Mutating a nanobody against a Rothia PqqD family protein

The target is a PqqD family protein from Rothia, possibly one domain of a larger chain, and the binder is a 124-residue nanobody. Every structure here is a prediction, and every effect on binding is computed from the modelled interface rather than measured.

Target: MEKQIDPLYLRAEHTAFVYETDLDDSQEGSDKLYLANLLTSELLVLEGSGPVIWDLLDEPKTANTLMTQVAETFEVSVETVEGPVLSFLSSLENQGFVQH

Starting nanobody: QVQLVESGGGLVQAGGSLRLSCAASRRTGAILVMAWFRQAPGKEREFVAKILIGLDRTTYGDSVKGRFTISRDKGKNTVYLQMDSLKPEDTAVYYCAARPVRFFFYSSDEYDYWGQGTQVTVSS

Predicted starting complex, target first:
């Protein structure tokens, strides 16, 4: 039976993270975000637009709200980011970093 | 497809200030990082400053920390470099550079787009 409500996505409770720019202010090319699932010890490195999308999940959001905010941030159409945002949410949920 | 145009360079006395601008045109495609580099005659290109567009986090080269400030206008494709307490060793051609967004893939540390550069000359 399909769900008919728009679930809120949020960062998983036992996730630690650090932006690389907070660790070392001398690195010219680094824009990484390091994630750790403290329950499973799983580690993930986000690059490119991933850190921005993670930053936007500082509050729970529906996928549609997240897509709109990502599109606004990068000044592109929602259609451009729909696939990438849904793929991001699915991938991080499968790895235990995002839930809904 | 981003074109970058720097402006605001010129001649200034030591201790003075200049503000460089970098306007990005052809707003097809998103920009993840805007940065400033500089190159003096006979020297390698040197990192000056960067700003991560979506995060608005900034990083500075050691030689300019505390004197230079990178910033941008919200909703504009323009980045600024405020250069204060200028020294003769800051004399260089300053280049604006941009790294595009690459969704959900490892990004290169390379900058794909570069401006033509603007000359800054600091006299003693």

Numbering runs sequentially along each chain, not by an antibody scheme. The target's site combines a largely hydrophobic surface, including Y19, V52, F74 and P84, with an acidic stretch from D22 to D31. Mutations are always in the binder, and the residues they touch are the target's. The baseline is the best design so far, initially the starting nanobody.

1. R27 in CDR1 grazes target E75, while K50 in CDR2 lies against target E28 and hydrogen bonds to its backbone. Once R27H and K50R are introduced, the predicted interaction weakens. The mutant has no reliable placement. Arginine keeps the charge at 50, but its broader tip may fit the loop poorly; the histidine could equally be responsible.

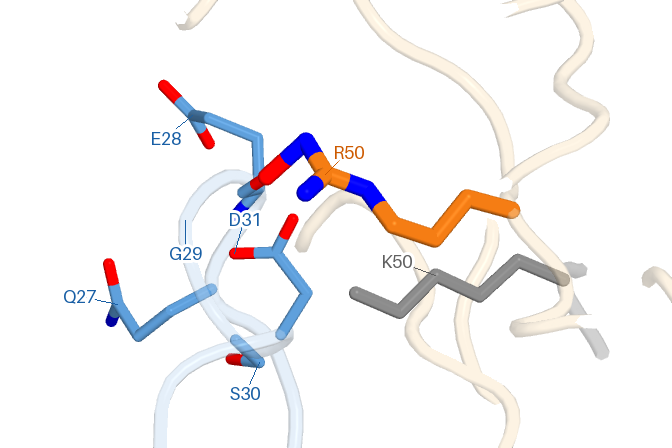
K50R beside target residues Q27 to D31, with the old side chain gray, the new one orange and the target's residues blue. Dashes in these pictures mark polar contacts in a single prediction; only those that persist from model to model count as bonds in the text.

2. R99L and F104Y alter two CDR3 contacts: R99 forms a salt bridge with target D31, and F104 rests on target I53 and P84. This pair is probably far looser than the baseline, and the model cannot settle on a complex. Leucine cannot pair with a carboxylate, and tyrosine brings a hydroxyl to a nonpolar surface, so either may be costly.

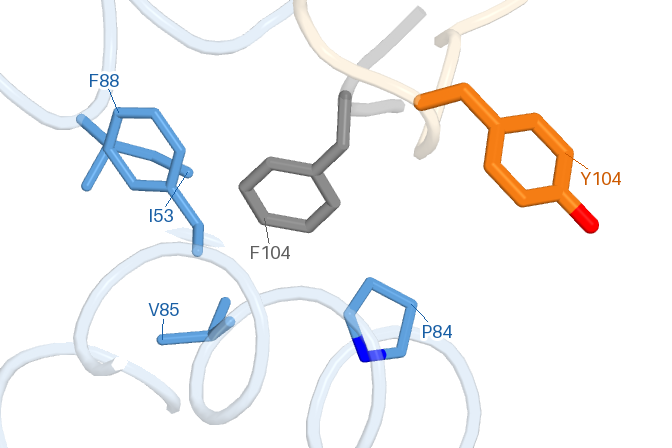
F104Y near target I53, P84, V85 and F88.

3. R99A and F104Y change the same positions, joined by T59S in CDR2, where threonine touches target D25. The model says these greatly weaken the interface, again leaving the placement uncertain. Losing the D31 salt bridge is a plausible cause, but both mutants that lose it also carry tyrosine at 104.

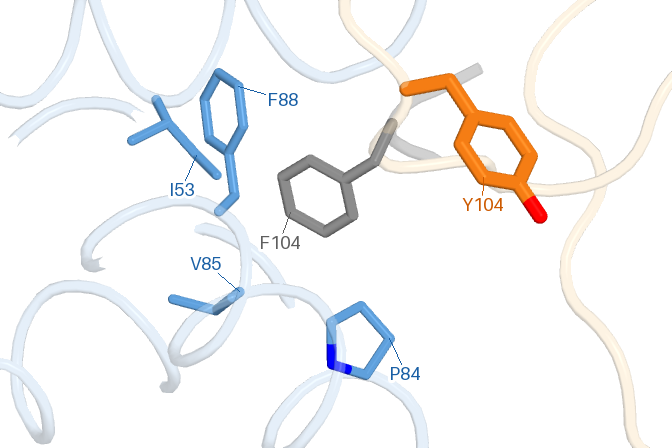
F104Y with target I53, P84, V85 and F88 around it.

4. F104I replaces the ring against target I53 and P84, and D109H changes a CDR3 residue with no persistent partner. Carrying both, the binder forms a weaker predicted interaction than the baseline. I104 only skims target E47, G48 and S49, H109 skims G29, D31 and E47, and binder V101 picks up S49. Isoleucine apparently keeps the bulk of a side chain without keeping the ring's packing.

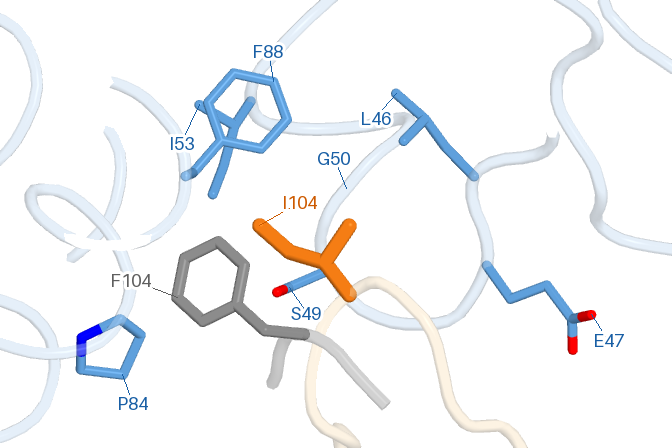
F104I among target E47, S49, I53, P84 and F88.

5. A30 in CDR1 touches target F74; in CDR3, Y106 brushes target E47 and D109 has no regular contact. What A30I, Y106F and D109L do is reduce predicted binding. I30 still meets F74, while F106 and L109 engage nothing consistently. The added hydrophobicity buys no new partners, though the contacts do not explain the loss.

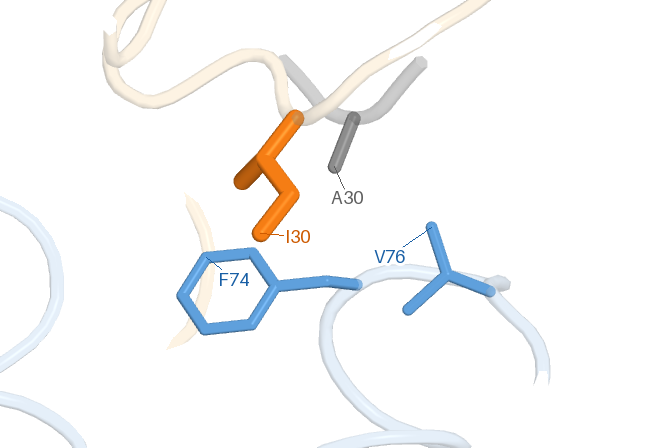
A30I beside target F74 and V76.

6. A30G removes the methyl against target F74, and F103I replaces a CDR3 ring that contacts target S49, F74, V81 and P84. Predicted affinity stands above the baseline's, and both mutations are carried forward. Yet G30 only grazes F74 and V76, and I103 holds no consistent contact. Smaller residues might let the loops settle more comfortably, but the contacts offer no explanation.

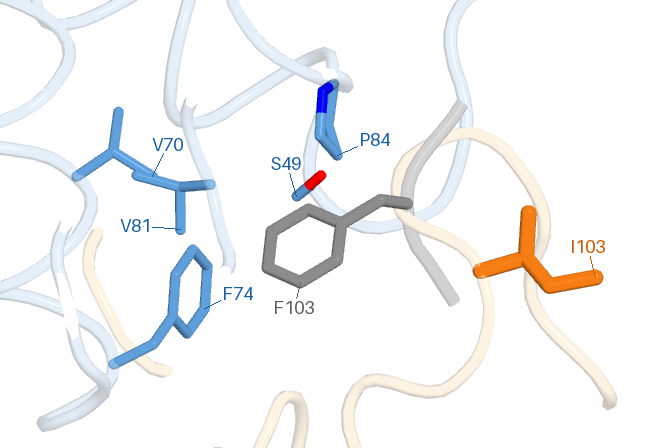
F103I among target S49, V70, F74, V81 and P84.

7. I31 in CDR1 brushes target F74; in CDR2, G54 brushes target V52 and T73, and L55 nestles against Y19, P51, V52 and D55. Once I31V, G54Q and L55P are introduced, the modelled interaction weakens sharply, with no dependable binding mode. Replacing a glycine and putting proline next to it probably distorts CDR2, besides sacrificing the leucine's packing.

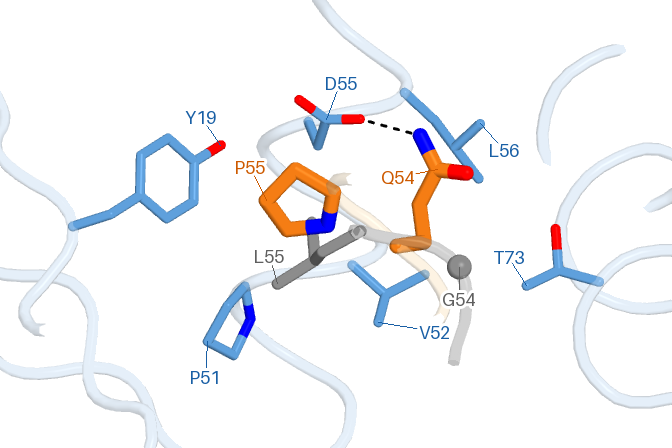
L55P and G54Q near target Y19, P51, V52, D55 and T73.

8. G29V and L32S fall in CDR1, where G29 skims target V76 and L32 touches G48 and F74; L55M changes the leucine on target Y19, P51, V52 and D55. This mutant is probably looser than the baseline, and the binder shifts. V29 has no lasting contact, S32 keeps only F74, and M55 only V52. Binder R57 loses its hydrogen bond to target T21 and salt bridge to D22. New salt bridges, from binder K50 to target D31 and binder R72 to target E75, apparently cannot compensate.

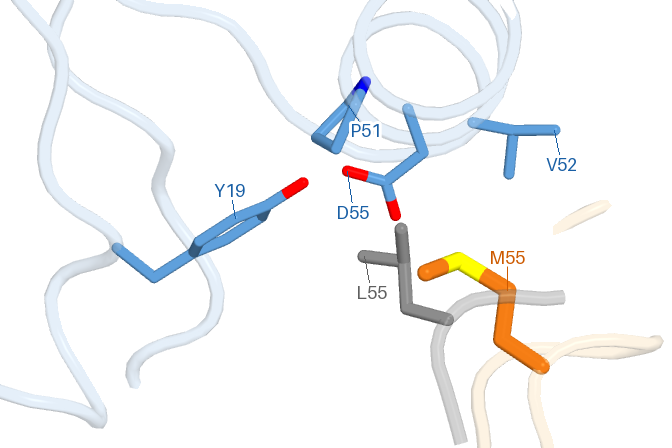
L55M beside target Y19, P51, V52 and D55.

9. G29A and G54T add side chains to two glycines, the first just reaching target V76 and the second V52 and T73. The model says they severely weaken the interface, and finds no convincing placement. Neither glycine makes much contact, so their value may lie in backbone freedom or in leaving room.

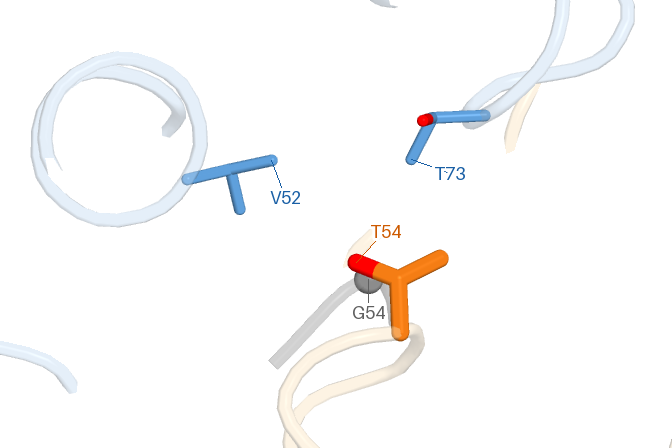
G54T next to target V52 and T73.

10. L52Y, L55A and F104N replace three hydrophobic residues: L52 touches target D31, L55 occupies the Y19 patch, and F104 now rests on S49 and P84. Carrying all three, the binder forms a much weaker predicted interaction, with no trustworthy geometry. Alanine probably leaves the patch underfilled, tyrosine may crowd the acidic loop, and asparagine puts a polar group on a nonpolar surface.

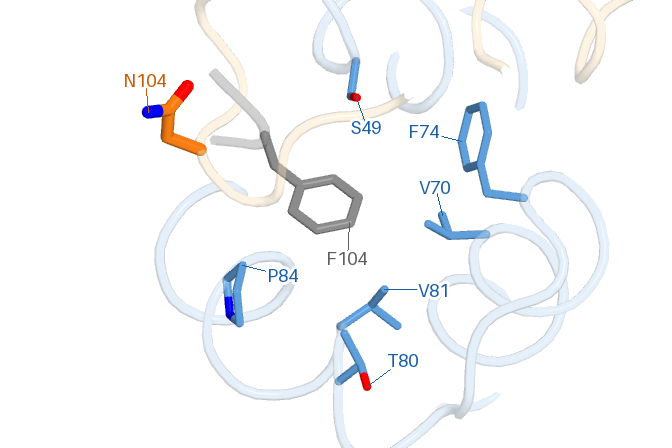
F104N near target S49, F74, V81 and P84.

11. L52Q changes the leucine against target D31, and F105K replaces a CDR3 ring lying on target P84 and F88. What they do is greatly reduce predicted binding. Q52 still touches D31, but K105 finds no stable partner. Binder I103 gains target P84 and T59 trades D25 for Q27, while K65 loses its salt bridge to D25 and F104 loses S49. The likeliest problem is offering a charge to a hydrophobic patch.

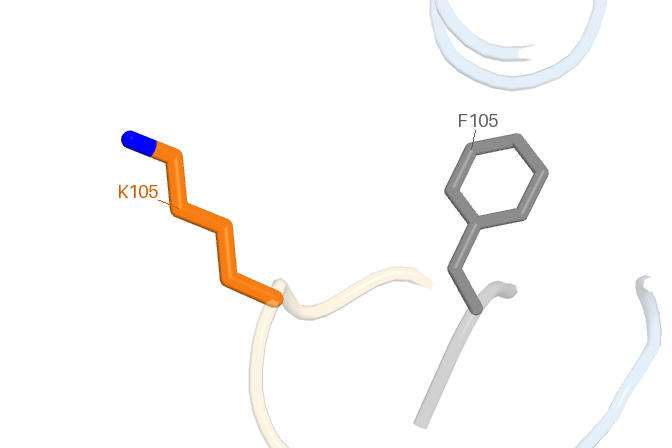
F105K, with the old binder laid onto the new pose and no target residue close enough to draw.

12. L55F enlarges the residue on target Y19, P51, V52 and D55, and F104D replaces the ring on S49 and P84. Predicted affinity stands far below the baseline's, and the arrangement is unresolved. Phenylalanine may not fit the leucine's space, and a carboxylate is probably unwelcome beside the nonpolar P84.

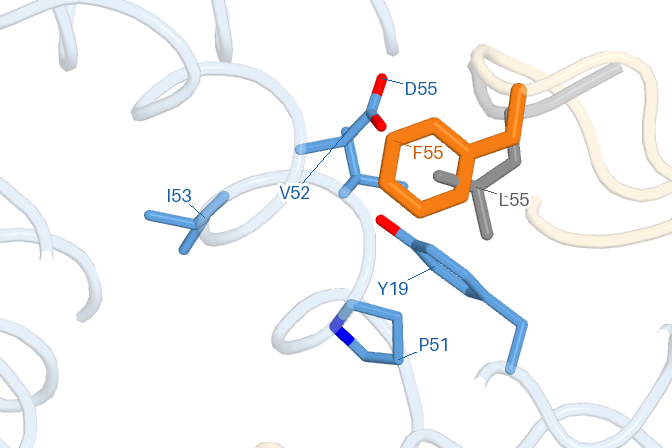
L55F near target Y19, P51, V52 and D55, with the mutant laid onto the earlier design's pose.

13. L55I reshapes the side chain on the target's Y19 patch, and V101Y enlarges a CDR3 residue touching target F74. Once they are introduced, the predicted interaction weakens greatly and the binder cannot be placed reliably. Isoleucine branches closer to the backbone than leucine and tyrosine needs much more room than valine, so shape may matter beyond hydrophobicity.

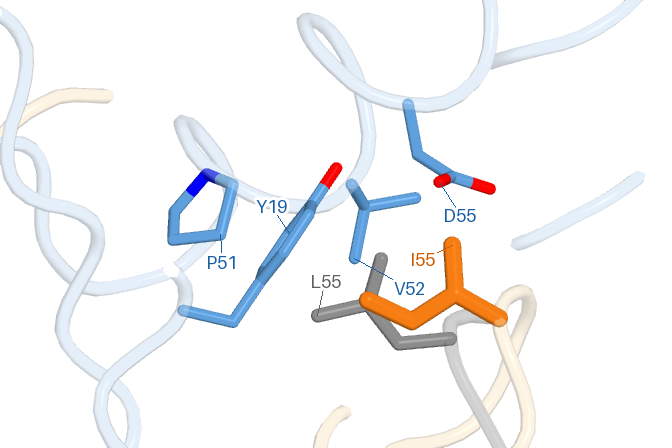
L55I against target Y19, P51, V52 and D55.

14. G54 skims target V52 and T73, and D109 has no regular partner. R57 in CDR2 lies along target Y19 and T21, hydrogen bonds to T21 and pairs with D22. The mutant with G54P, R57S and D109S is probably far looser than the baseline, with no clear docking. Serine cannot replace the arginine's reach or charge, and proline likely constrains CDR2.

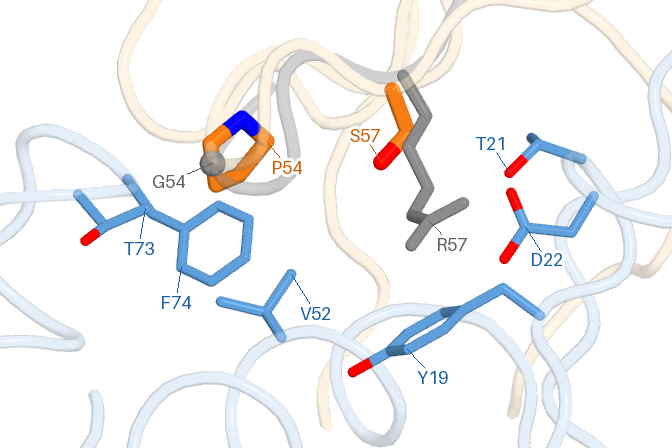
R57S and G54P near target Y19, T21, D22, V52 and T73.

15. K50D reverses the charge of the residue hydrogen bonded to the target's E28 backbone, and T58G trims a CDR2 residue with no lasting contact. The model says they strengthen the interface, and both join the baseline. D50 hydrogen bonds to target S30, including its backbone, and G58 grazes T21 and S30. Binder L52 gains packing and a backbone hydrogen bond with S30, and L32 gains target S49; binder L55, R57 and T59 give up target P51, Y19 and D25 respectively. An acid facing an acidic loop looks unpromising, but the local hydrogen bonds appear to outweigh net charge, perhaps with glycine making room.

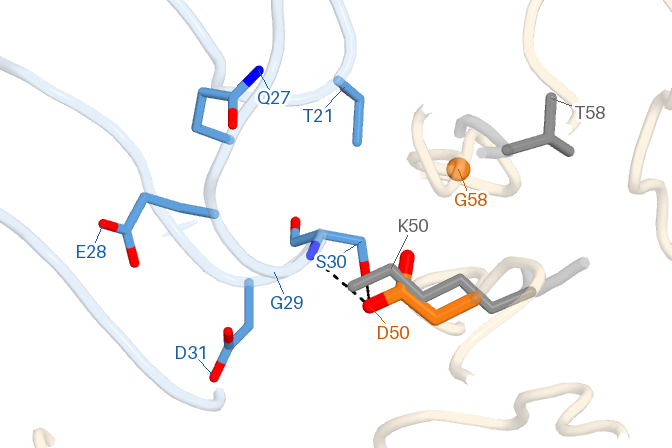
K50D and T58G beside target T21, E28, G29, S30 and D31.

16. T59 now sits among target E20, T21, S26 and S30, and F104 rests on P84 and S87. Carrying T59I and F104Y, the binder forms a far weaker predicted interaction and has no secure placement. Isoleucine removes a hydroxyl from polar surroundings, although tyrosine at 104 remains a suspect, having accompanied a large drop each time.

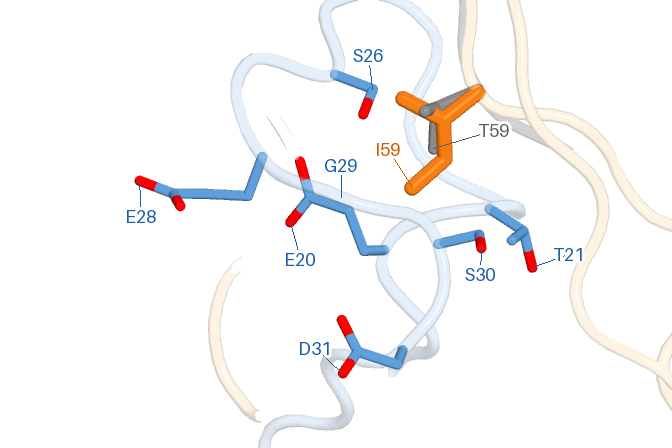
T59I among target E20, T21, S26 and S30, with the mutant laid onto the earlier design's pose.

17. D50E lengthens the side chain bonded to target S30, and R102H changes a CDR3 residue that brushes target S49. What they do is sharply reduce predicted binding. E50 instead touches target E28 and bonds to the G29 backbone, while H102 has no consistent partner. Binder L52 loses its hold on S30 and L32 loses S49, despite recovered contacts with target P51 and Y19. With the charge at 50 unchanged, one extra methylene seems enough to undo the S30 network.

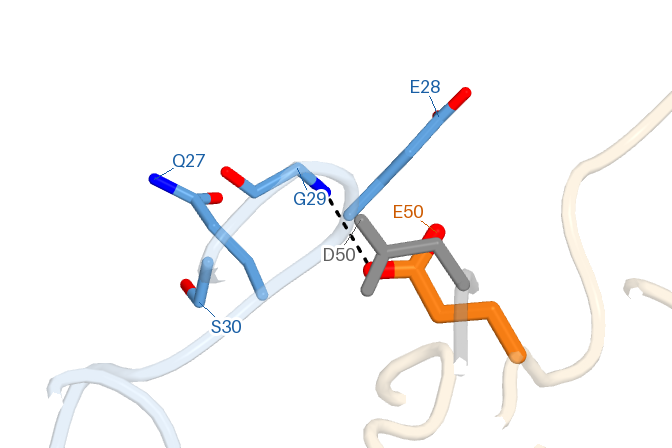
D50E beside target Q27, E28, G29 and S30.

18. M34L changes a CDR1 residue with no regular target contact, R102H the arginine brushing target S49, and F104G the ring on P84 and S87. Predicted affinity stands above the baseline's, and all three are kept. L34 still has no partner, but H102 and G104 both make backbone hydrogen bonds to S49. Binder F105 gains target L46 and R26 gains a salt bridge to E75, while S107 loses a hydrogen bond to D31. Glycine may let CDR3 approach in a way the other replacements at 104 could not, though no mutation is isolated. Histidine's presence here also points toward D50E as the previous mutant's problem.

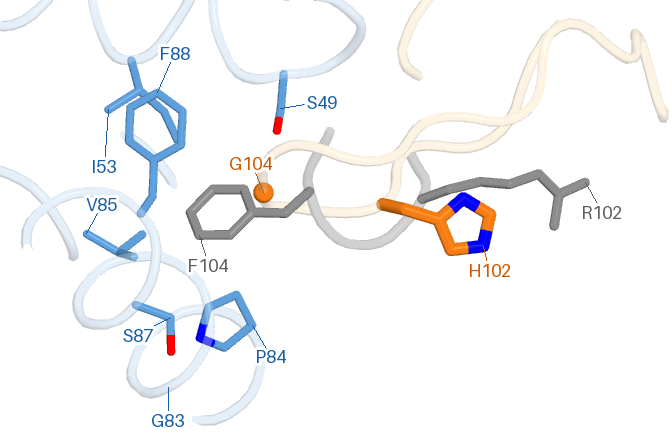
F104G and R102H near target S49, I53, P84, S87 and F88.

19. I31 brushes target F74, G58 grazes T21 and S30, and F105 sits against L46, F88, S91 and L92. Once I31P, G58S and F105M are introduced, the predicted interaction weakens greatly. The binder shifts: P31 touches F74, S58 loses contact, and M105 keeps F88 and S91 but exchanges L46 and L92 for L44. Binder R72 takes over target E75 from R26, and L32 loses G48. Flexible methionine may anchor CDR3 less well than a ring, and proline may reshape CDR1.

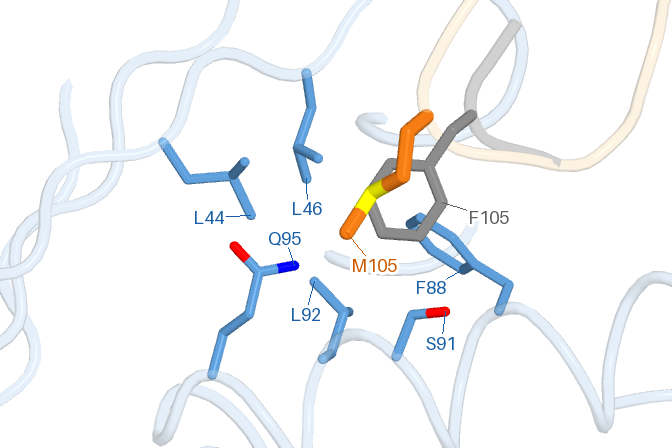
F105M among target L44, L46, F88, S91 and L92.

The best design is mutant 18, carrying A30G, M34L, K50D, T58G, R102H, F103I and F104G. Its interface is confidently modelled, and its predicted binding is far better than the starting nanobody's.

Final nanobody: QVQLVESGGGLVQAGGSLRLSCAASRRTGGILVLAWFRQAPGKEREFVADILIGLDRGTYGDSVKGRFTISRDKGKNTVYLQMDSLKPEDTAVYYCAARPVHIGFYSSDEYDYWGQGTQVTVSS

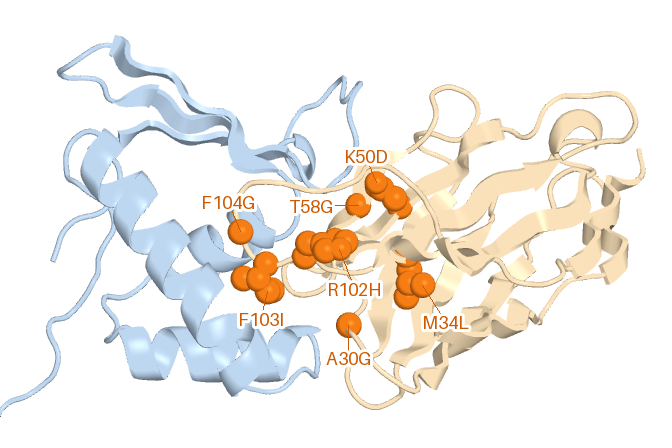
The whole final complex, with the target pale blue, the binder pale orange and side chains that differ from the start as orange spheres.

The predictions favor well-fitted hydrophobic side chains on the target's nonpolar surface. Binder F105 provides a ring for target L46, F88 and L92, and I103 ends up against V70, F74, V81 and P84. Binder L32, I53 and V101 also surround target F74, and L55 meets Y19. Between the CDR3 anchors, glycine at 104 suits backbone hydrogen bonding to target S49.

On the acidic side, they favor a short aspartate at binder position 50 for target S30, supported by L52, G58 and the polar T59. Binder R26, R57 and R99 supply salt bridges to target E75, D22 and D31 respectively. Binder D109 remains near the like charge of target E47, but no mutant replacing it improves the prediction.

The changes to avoid are lengthening D50, replacing G54, L55 or F105, removing R57 or R99, and putting tyrosine or a polar side chain at 104. Because every mutant combines mutations, these are inferences from the pattern of predictions rather than isolated effects.